# Minibinder design against a tripartite tricarboxylate transporter family receptor

The target is a tripartite tricarboxylate transporter family receptor from Burkholderiales, possibly a single domain of it.

Target sequence: MLYQKVRYDVFRDFAPVGLMARFPLIVAAHPGSGIRTIQQFVAAARKPDAKLNYASAGVGTPHHLAMELMVHSTGIKVPHVPYRGDAPALQDVAGGQVPVAVLAPVASLPFIQAGKLLPLAVTSDRRLPQLPDVPTFKELGYATSAVYAWQGLVVPKATPAAVVAYLSNQVQQALRAPAVQQKLSDLAMEPIPSGPADMEAHIRSEKALWEPLIKARGIRAD

Starting binder: MRVKAELEDGDVLEVEVDEDNVLSFKLNGEEINAVGFVVKVEDGSLYLVMLTDKDGNPRFKVFASDEGEFTPETAQELLKQLKRLRS

A model of the two together, with the target as the first chain:
């Protein structure tokens, strides 16, 4: 199963044009939860009578998969509470209905900056510039791979190769334009100008990463 | 070029295209979390738009037009389709 914008049989019916943009996820806690670091979350989850759970934007989202990767890698047991998008999950963690949520930066950063949420960890390869004191899962050994939500462009499989190449070049040029980069930055997204081969390799790598985890964790895609 | 559309609920949605074929959007005079760009093709144009929907989820949409240039009519069509996605 592919977790972002790409259907299960993408290589059968579509040709890749290229990736567009990506963003990491932020694990954040309600300030009154008693959890101020990701290490405290892990320690609390190991207690025999732990009553922790975590919220996400929904089953099979990169939010869900990123946290399940950490849960699987650390061996802790924390029930998942799926929501329908970042906004309702954010509302509940900020209000204290759940102790922790995994959220996109565009949704969570304003609340973190206002002190209404405490950031615990990020799922990226490197720390976010906006959150220099917040560790990644990878640097703490809590995950074997970084996780990004990403978006890409595909066209019908029968599309002539020259058309695909032209479109790919135009999209890549647009993603490098300063105005586009600034607006993506305002959305807390990173442009990833890339070609068809790079997109195909990325999708195969994502599938290879997630299929064993989905199976091991019993994650059901809708 | 800048084009405004008044939606059925009274909201005003605007789109502007710059010299680099980059699209920007405003709702009631304020910038919204949306950006797009135009790709010219042989038989028209493609408009690629990245936006945040009402639930805070990032969305990516492609719109096609038979027009080779960004016109007020094309802008009105784009805004109507974006209205549908945001409702």
């Amino acid at each position: 199963m592919l977790y972002q914008k790409v259907r299960y049989d993408v290589f059968r019916d579509f040709a890749p044009v290229g990736l567009m943009a990506r963003f990491p996820l932020i694990v954040a806690a309600h300030p009154g939860s008693g959890i101020r670091t990701i290490q405290q979350f892990v320690a609390a989850a190991r207690k025999p009578d732990a009553k922790l759970n975590y919220a996400s934007a929904g089953v099979g989202t990169p939010h869900h998969l990123a946290m399940e990767l950490m849960v699987h890698s650390t061996g802790i047991k924390v029930p998942h509470v799926p929501y329908r998008g970042d906004a309702p999950a954010l509302q509940d963690v900020a209000g204290g209905q759940v102790p922790v949520a995994v959220l996109a930066p565009v949704a969570s950063l304003p609340f973190i900056q206002a002190g209404k949420l405490l950031p615990l960890a990020v799922t990226s390869d490197r720390r976010l510039p906006q959150l220099p004191d917040v560790p990644t899962f990878k640097e703490l050994g809590y995950a074997t791979s970084a996780v990004y939500a990403w978006q890409g462009l595909v066209v019908p499989k029968a599309t002539p190769a020259a058309v695909v190449a032209y479109l790919s070049n135009q999209v890549q040029q647009a993603l490098r334009a300063p105005a586009v980069q600034q607006k993506l930055s305002d959305l807390a997204m990173e442009p990833i100008p890339s070609g068809p081969a790079d997109m195909e390799a990325h999708i195969r790598s994502e599938k290879a990463l997630w299929e064993p985890l989905i199976k091991a964790r019993g994650i059901r895609a809708d | 070029m800048r084009v405004k559309a008044e939606l059925e609920d009274g909201d005003v949605l605007e789109v502007e295209v710059d010299e680099d074929n980059v699209l920007s959007f405003k709702l009631n005079g304020e910038e919204i979390n949306a950006v797009g760009f135009v790709v010219k093709v042989e038989d028209g144009s493609l408009y690629l738009v990245m936006l945040t929907d009402k639930d805070g989820n990032p969305r990516f949409k492609v719109f096609a037009s038979d027009e080779g240039e960004f016109t007020p009519e094309t802008a009105q069509e784009l805004l109507k389709q974006l209205k549908r996605l945001r409702s």

All structures and binding effects described here are predicted by computation, and none has been measured in the laboratory.

## Met50→Gly and Pro58→Gly

Glycines in binder strands 5 and 6 are predicted to weaken binding relative to the starting design, which remains the template, the best design so far. Neither sequence has a reliable placement on the target, so contacts offer no explanation. Glycine generally destabilizes strands, which may contribute.

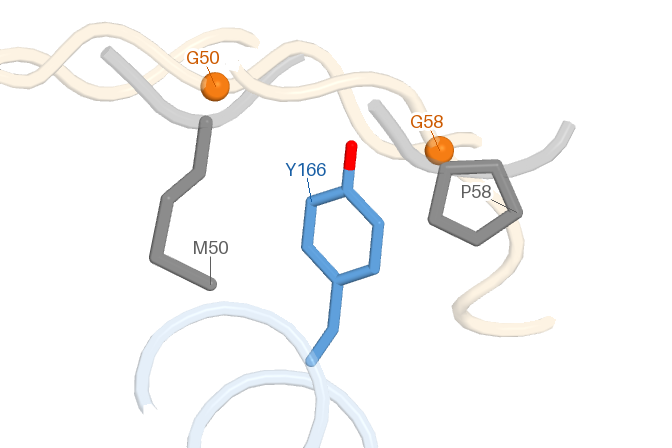
Met50→Gly and Pro58→Gly near target Tyr166, with the old binder overlaid on the new pose, old side chains gray, new ones orange and target residues blue. Only one of the repeated predictions is pictured each time, with dashes for its possible hydrogen bonds; the text counts only contacts that most of the models share.

## Ile32→Tyr and Met50→Tyr

This variant, with tyrosines in a binder loop and strand 5, is predicted to bind more weakly. Its placement is still uncertain, so neither ring can be tied to an interaction.

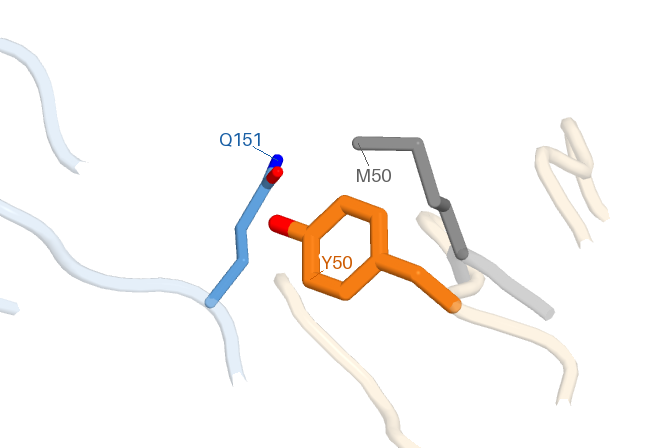
Met50→Tyr near target Gln151, with the old binder overlaid on the new pose.

## Asn33→Met

Methionine at binder loop position 33 lowers predicted affinity. A polar amide becomes a flexible hydrophobic chain, but without a dependable pose the cause is unknown.

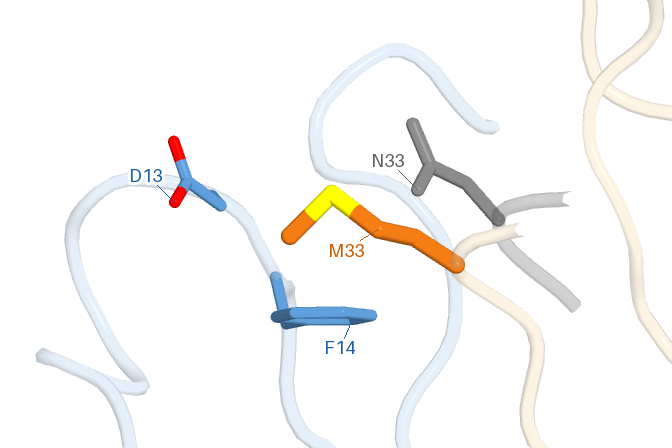
Asn33→Met near target Asp13 and Phe14, with the old binder overlaid on the new pose.

## Arg59→Gln and Phe60→Ile

With these substitutions in strand 6, the binder is predicted to bind more tightly and becomes the template. A defined pose emerges. Binder Ile60 packs against target Gln4, Met20 and Gln151 and makes a backbone hydrogen bond to Gln4, while binder Gln59 grazes Gln4 and Gln151. A smaller aliphatic side chain may fit here better than a ring, though removing arginine's charge could also matter.

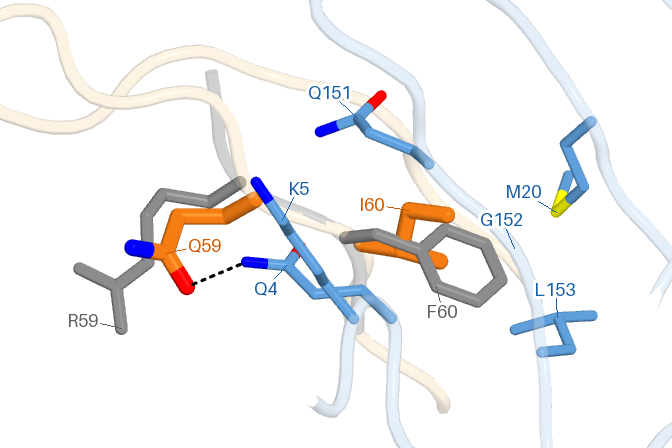
Arg59→Gln and Phe60→Ile beside target Gln4, Met20 and Gln151.

## Ser24→Tyr and Gly56→Trp

Weaker binding is predicted for this pair, which is dropped. In the template, binder Ser24 in strand 3 brushes target Lys183, and binder Gly56 in strand 6 brushes target Asp86 and Ala87. The variant has no reliable pose, perhaps because at least one site lacks room for a ring.

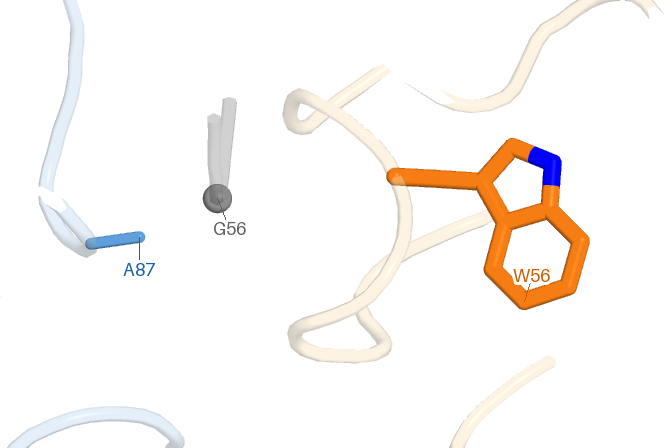
Gly56→Trp near target Ala87, with the variant overlaid on the earlier pose.

## Pro58→Lys and Ile60→Val

Changing these strand 6 residues gives a variant predicted to bind more weakly, and the template stands. Binder Pro58 rests on target Phe23, and binder Ile60 on target Gln4, Met20 and Gln151. The variant's placement becomes uncertain. Lysine puts a charge where proline meets an aromatic ring, and valine shortens a packing side chain, so either could be responsible.

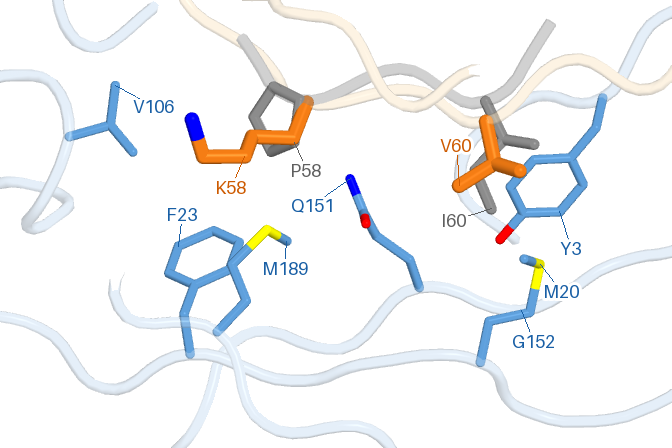
Pro58→Lys and Ile60→Val near target Met20, Phe23 and Gln151.

## Asn57→His and Val62→Gln

Predicted binding weakens with this strand 6 pair, and neither substitution is kept. Binder Asn57 hydrogen-bonds to the backbone of target Arg84, and binder Val62 packs on target Leu2. No dependable pose survives. Histidine may miss the hydrogen-bond geometry, or glutamine may be too polar beside leucine.

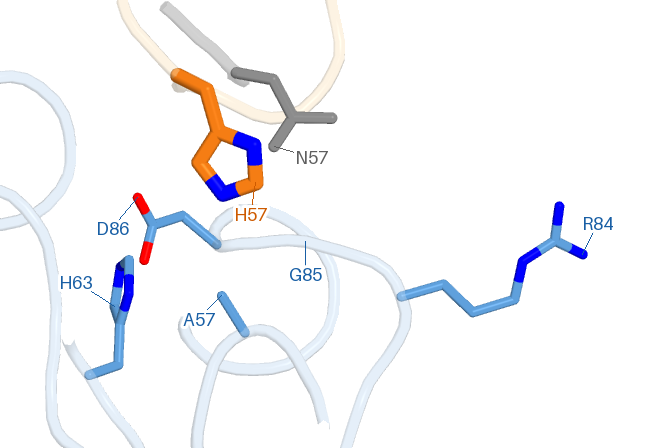
Asn57→His near target Arg84, Gly85 and Asp86.

## Ala34→Ser

Serine at binder loop position 34 leaves predicted binding about the same, so the template retains alanine. Alanine grazes target Leu187, and serine also brushes Lys183, while binder Val35 gains packing on target Leu184. This peripheral site seems to tolerate either small residue.

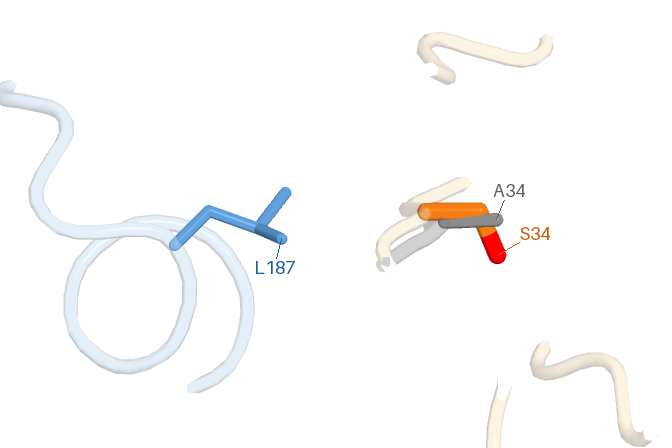
Ala34→Ser beside target Leu187.

## Val35→Asp and Ile60→His

This variant is predicted to bind far more weakly and is set aside. Binder Val35 in strand 4 packs on target Lys183, and binder Ile60 on the patch around target Met20. With both replaced, the pose is unreliable. Aspartate might seem a natural partner for lysine, but valine probably uses the lysine's hydrocarbon stem. Making both packing residues polar likely costs hydrophobic contact.

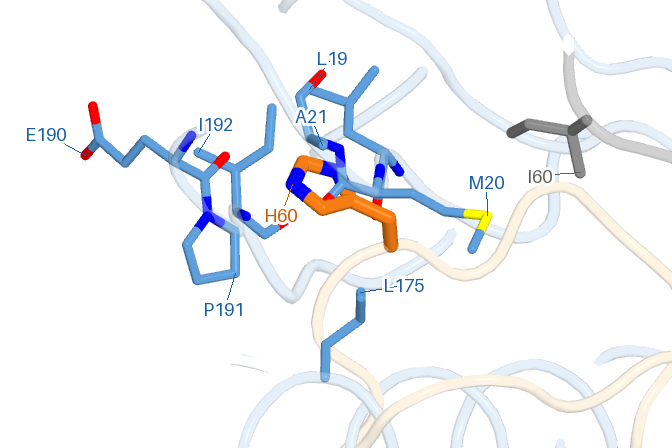
Ile60→His near target Leu19, Met20 and Ala21, with the variant overlaid on the earlier pose.

## Lys40→Arg

Arginine at position 40 in binder strand 4 makes little difference to predicted binding and is not adopted. Both residues make a backbone hydrogen bond to target Tyr166, consistent with a contact indifferent to this exchange of positive side chains.

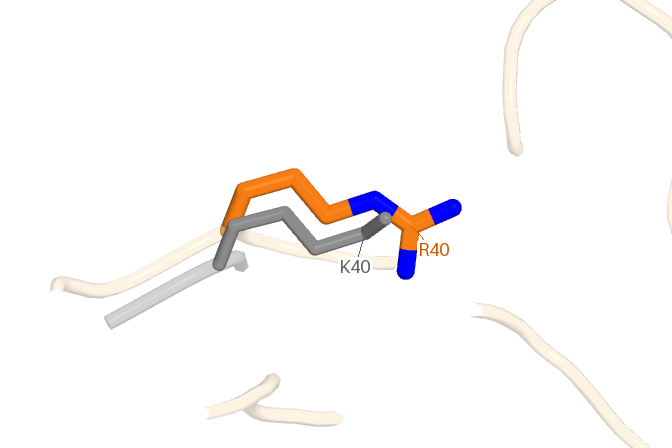
Lys40→Arg, with no target residue close enough to draw.

## Leu23→Ile and Ile60→Leu

Tighter binding is predicted for this variant, the new template. Binder position 23 in strand 3 has no lasting target contact with either residue. Binder Leu60 keeps the packing on target Met20 but gives up isoleucine's contacts with Gln4 and Gln151. Elsewhere, binder Asp55 gains a salt bridge with target Arg84. A small shift in seating may explain the gain, which cannot be assigned to either substitution.

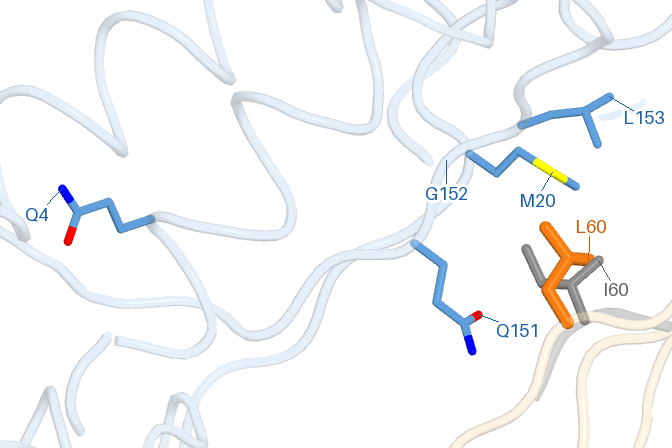
Ile60→Leu beside target Gln4, Met20 and Gln151.

## Leu48→Asn and Asn57→Asp

Together these substitutions are predicted to weaken binding greatly, and they are discarded. Binder Leu48 in strand 5 packs on target Met20 and Leu153, while binder Asn57 bonds to the target's Arg84 backbone. The variant has no settled placement. Asparagine suits a hydrophobic patch poorly, and aspartate lacks the amide's hydrogen-bond donor, so both are plausible causes.

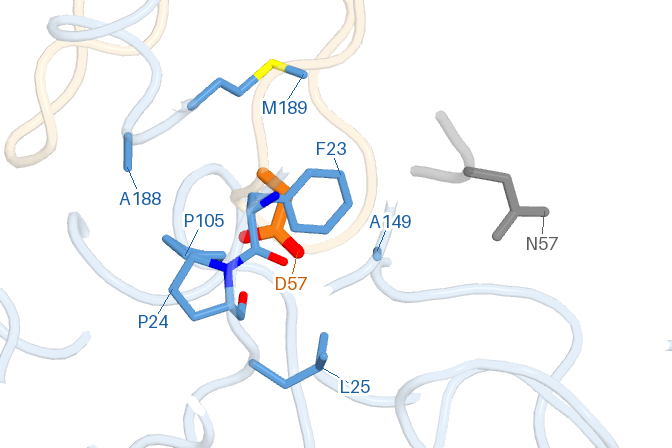
Asn57→Asp near target Phe23, Pro24 and Leu25, with the variant overlaid on the earlier pose.

## Asn33→Asp and Gln59→Arg

The binder is predicted to bind more weakly with these added charges, so the template is unchanged. Binder position 33 still packs on target Leu187, and position 59 still grazes target Gln151. Binder Asp55 loses its salt bridge to target Arg84, although a repulsive approach of binder Lys54 to that arginine also disappears. The lost bridge may matter more than the relief.

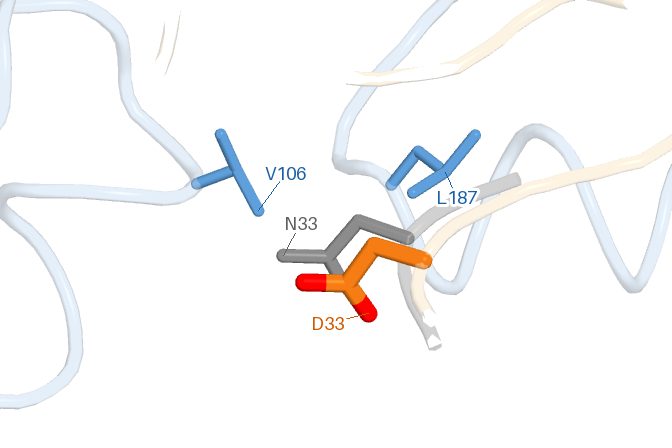
Asn33→Asp beside target Val106 and Leu187.

## Ala34→Ser and Lys40→Gln

This combination is predicted to bind more tightly and takes over as the template. Binder Ser34 again brushes target Lys183 and Leu187, and Gln40 keeps the backbone bond to target Tyr166. Binder Val22 gains packing on target Lys183, Val35 gains target Leu187, and Phe37 trades target Val171 for Leu175. Serine alone was neutral on an earlier template, which points tentatively to glutamine or the combination improving the fit against the target's helices.

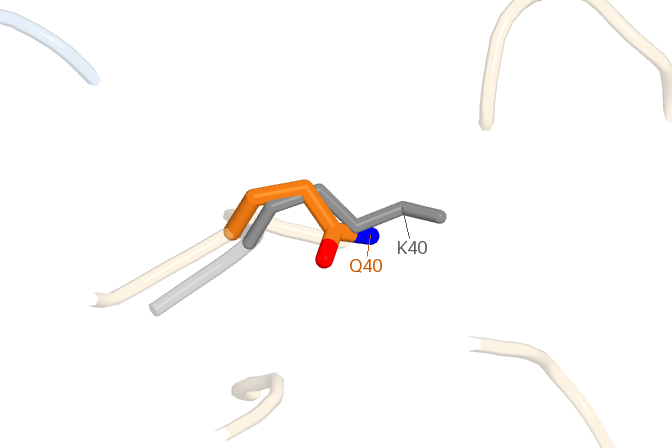
Lys40→Gln, with no target residue close enough to draw.

## Phe37→Val and Leu60→Val

Much weaker binding is predicted with these valines, and neither is kept. Binder Phe37 in strand 4 spans target Met20, Ala174, Leu175 and Val180, whereas valine reaches only Ala174 and Val180. Binder position 60 moves from target Met20 to Gln151, and binder Leu48 also loses Met20. Binder Met50 picks up target Met189, but that apparently cannot offset uncovering Met20.

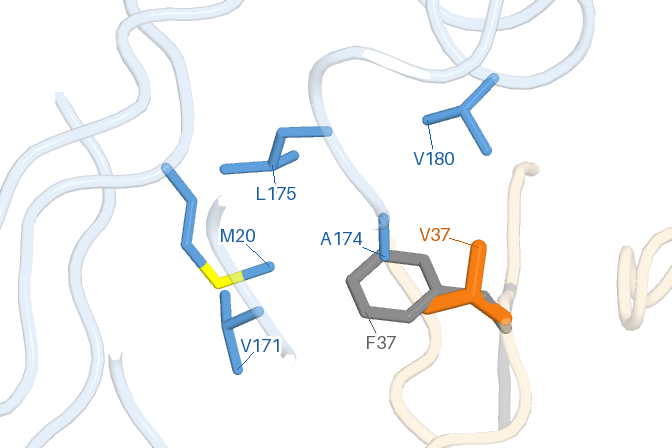
Phe37→Val among target Met20, Ala174, Leu175 and Val180.

## Asn57→Asp

On its own, aspartate at binder position 57 is predicted to bind far more weakly, so asparagine stays. The template's hydrogen bond to the target's Arg84 backbone gives way to an unreliable pose. If asparagine donates to a carbonyl there, aspartate cannot replace it, and nearby target Asp86 could repel the new charge. A need for this particular amide would also fit the histidine variant.

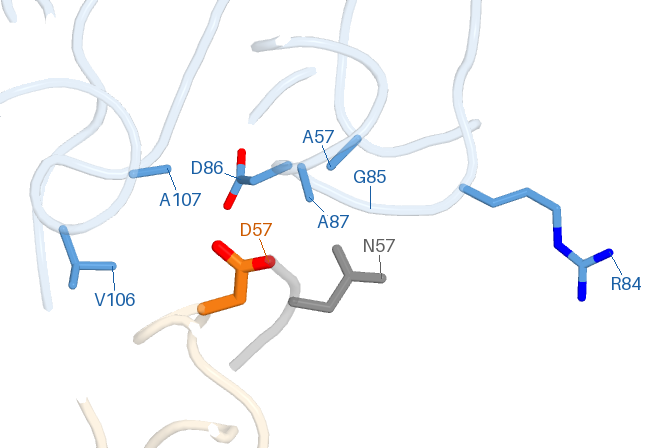
Asn57→Asp near target Arg84, Gly85 and Asp86.

## Val62→Leu

Leucine at position 62 in binder strand 6 reduces predicted affinity and is not retained. Valine lightly touches target Leu153, while leucine makes no lasting contact, although binder Phe37 regains target Val171. These small changes explain little. Valine's preference for strands may matter, as glutamine here also accompanied a loss.

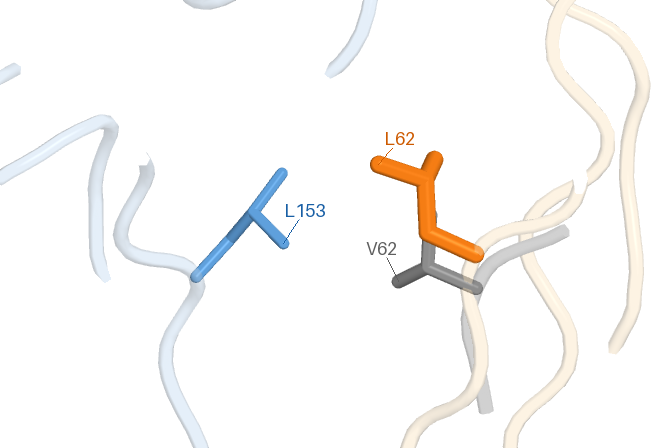
Val62→Leu near target Leu153.

## Lys61→Leu

With leucine at position 61 in strand 6, the binder is predicted to bind far more tightly, and this variant becomes the template. Neither side chain touches the target consistently. Elsewhere, binder Asp20 and Val22 gain packing on target Ala179, and binder Asn33 on target Val106. Binder Val35 loses target Leu187, and Gln40 loses its bond to target Tyr166. The effect appears indirect, perhaps through a steadier binder fold, and the contacts do not account for its size.

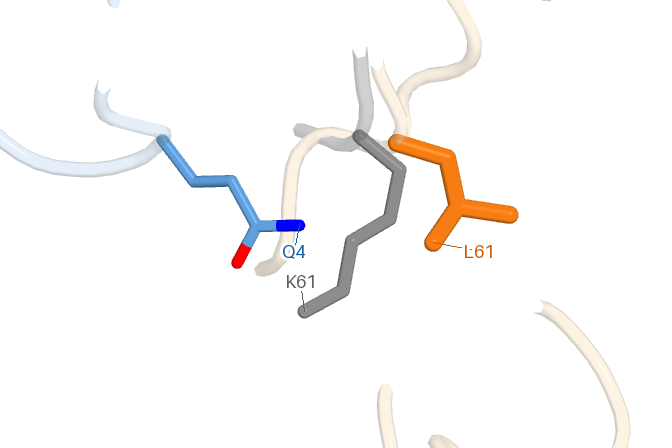
Lys61→Leu near target Gln4.

## The resulting design and the target's preferences

The best design carries Leu23→Ile, Ala34→Ser, Lys40→Gln, Arg59→Gln, Phe60→Leu and Lys61→Leu. It has a confidently modelled interface and is predicted to bind far more tightly than the starting binder.

Final binder: MRVKAELEDGDVLEVEVDEDNVISFKLNGEEINSVGFVVQVEDGSLYLVMLTDKDGNPQLLVFASDEGEFTPETAQELLKQLKRLRS

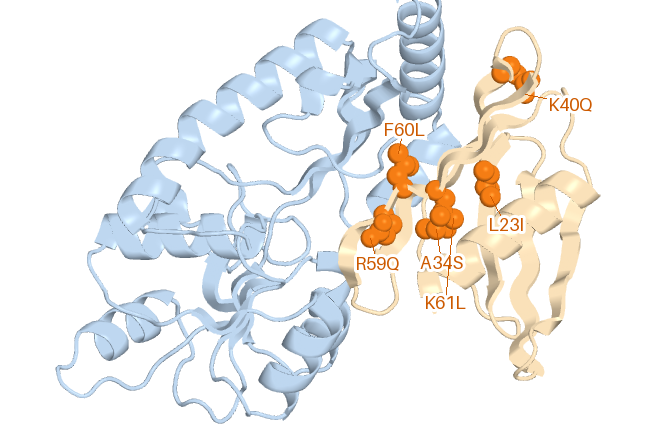
The final complex, with the target pale blue, the binder pale orange and side chains that differ from the start as orange spheres.

The predictions favor a hydrophobic binder sheet covering target Met20 and the neighboring helices. Binder Phe37 supplies a large ring against target Met20, Ala174, Leu175 and Val180, with Leu60 and Met50 also meeting Met20 and Leu48 covering target Leu153. Binder Val22 and Val35 pack on the helix bearing target Lys183, and Pro58 rests on target Phe23. Binder Val39 and Leu46, never varied, extend the packing to target Val171 and Leu167.

Polar contacts frame this surface. The models favor an amide at binder position 57 for the target's Arg84 backbone, and they pair binder Asp55 with target Arg84 and binder Glu31 with target Lys183. Binder Gln40 and Gln59 make backbone hydrogen bonds to target Gln170 and Gln151. Away from direct contact, leucine is strongly preferred to lysine at binder position 61.

The clearest things to avoid are aspartate at binder position 57 and leucine at 62, each predicted to weaken binding alone. Paired substitutions also argue, less specifically, against shrinking 37 or 60, making 35, 48 or 60 polar, and placing bulky rings at 24 and 56.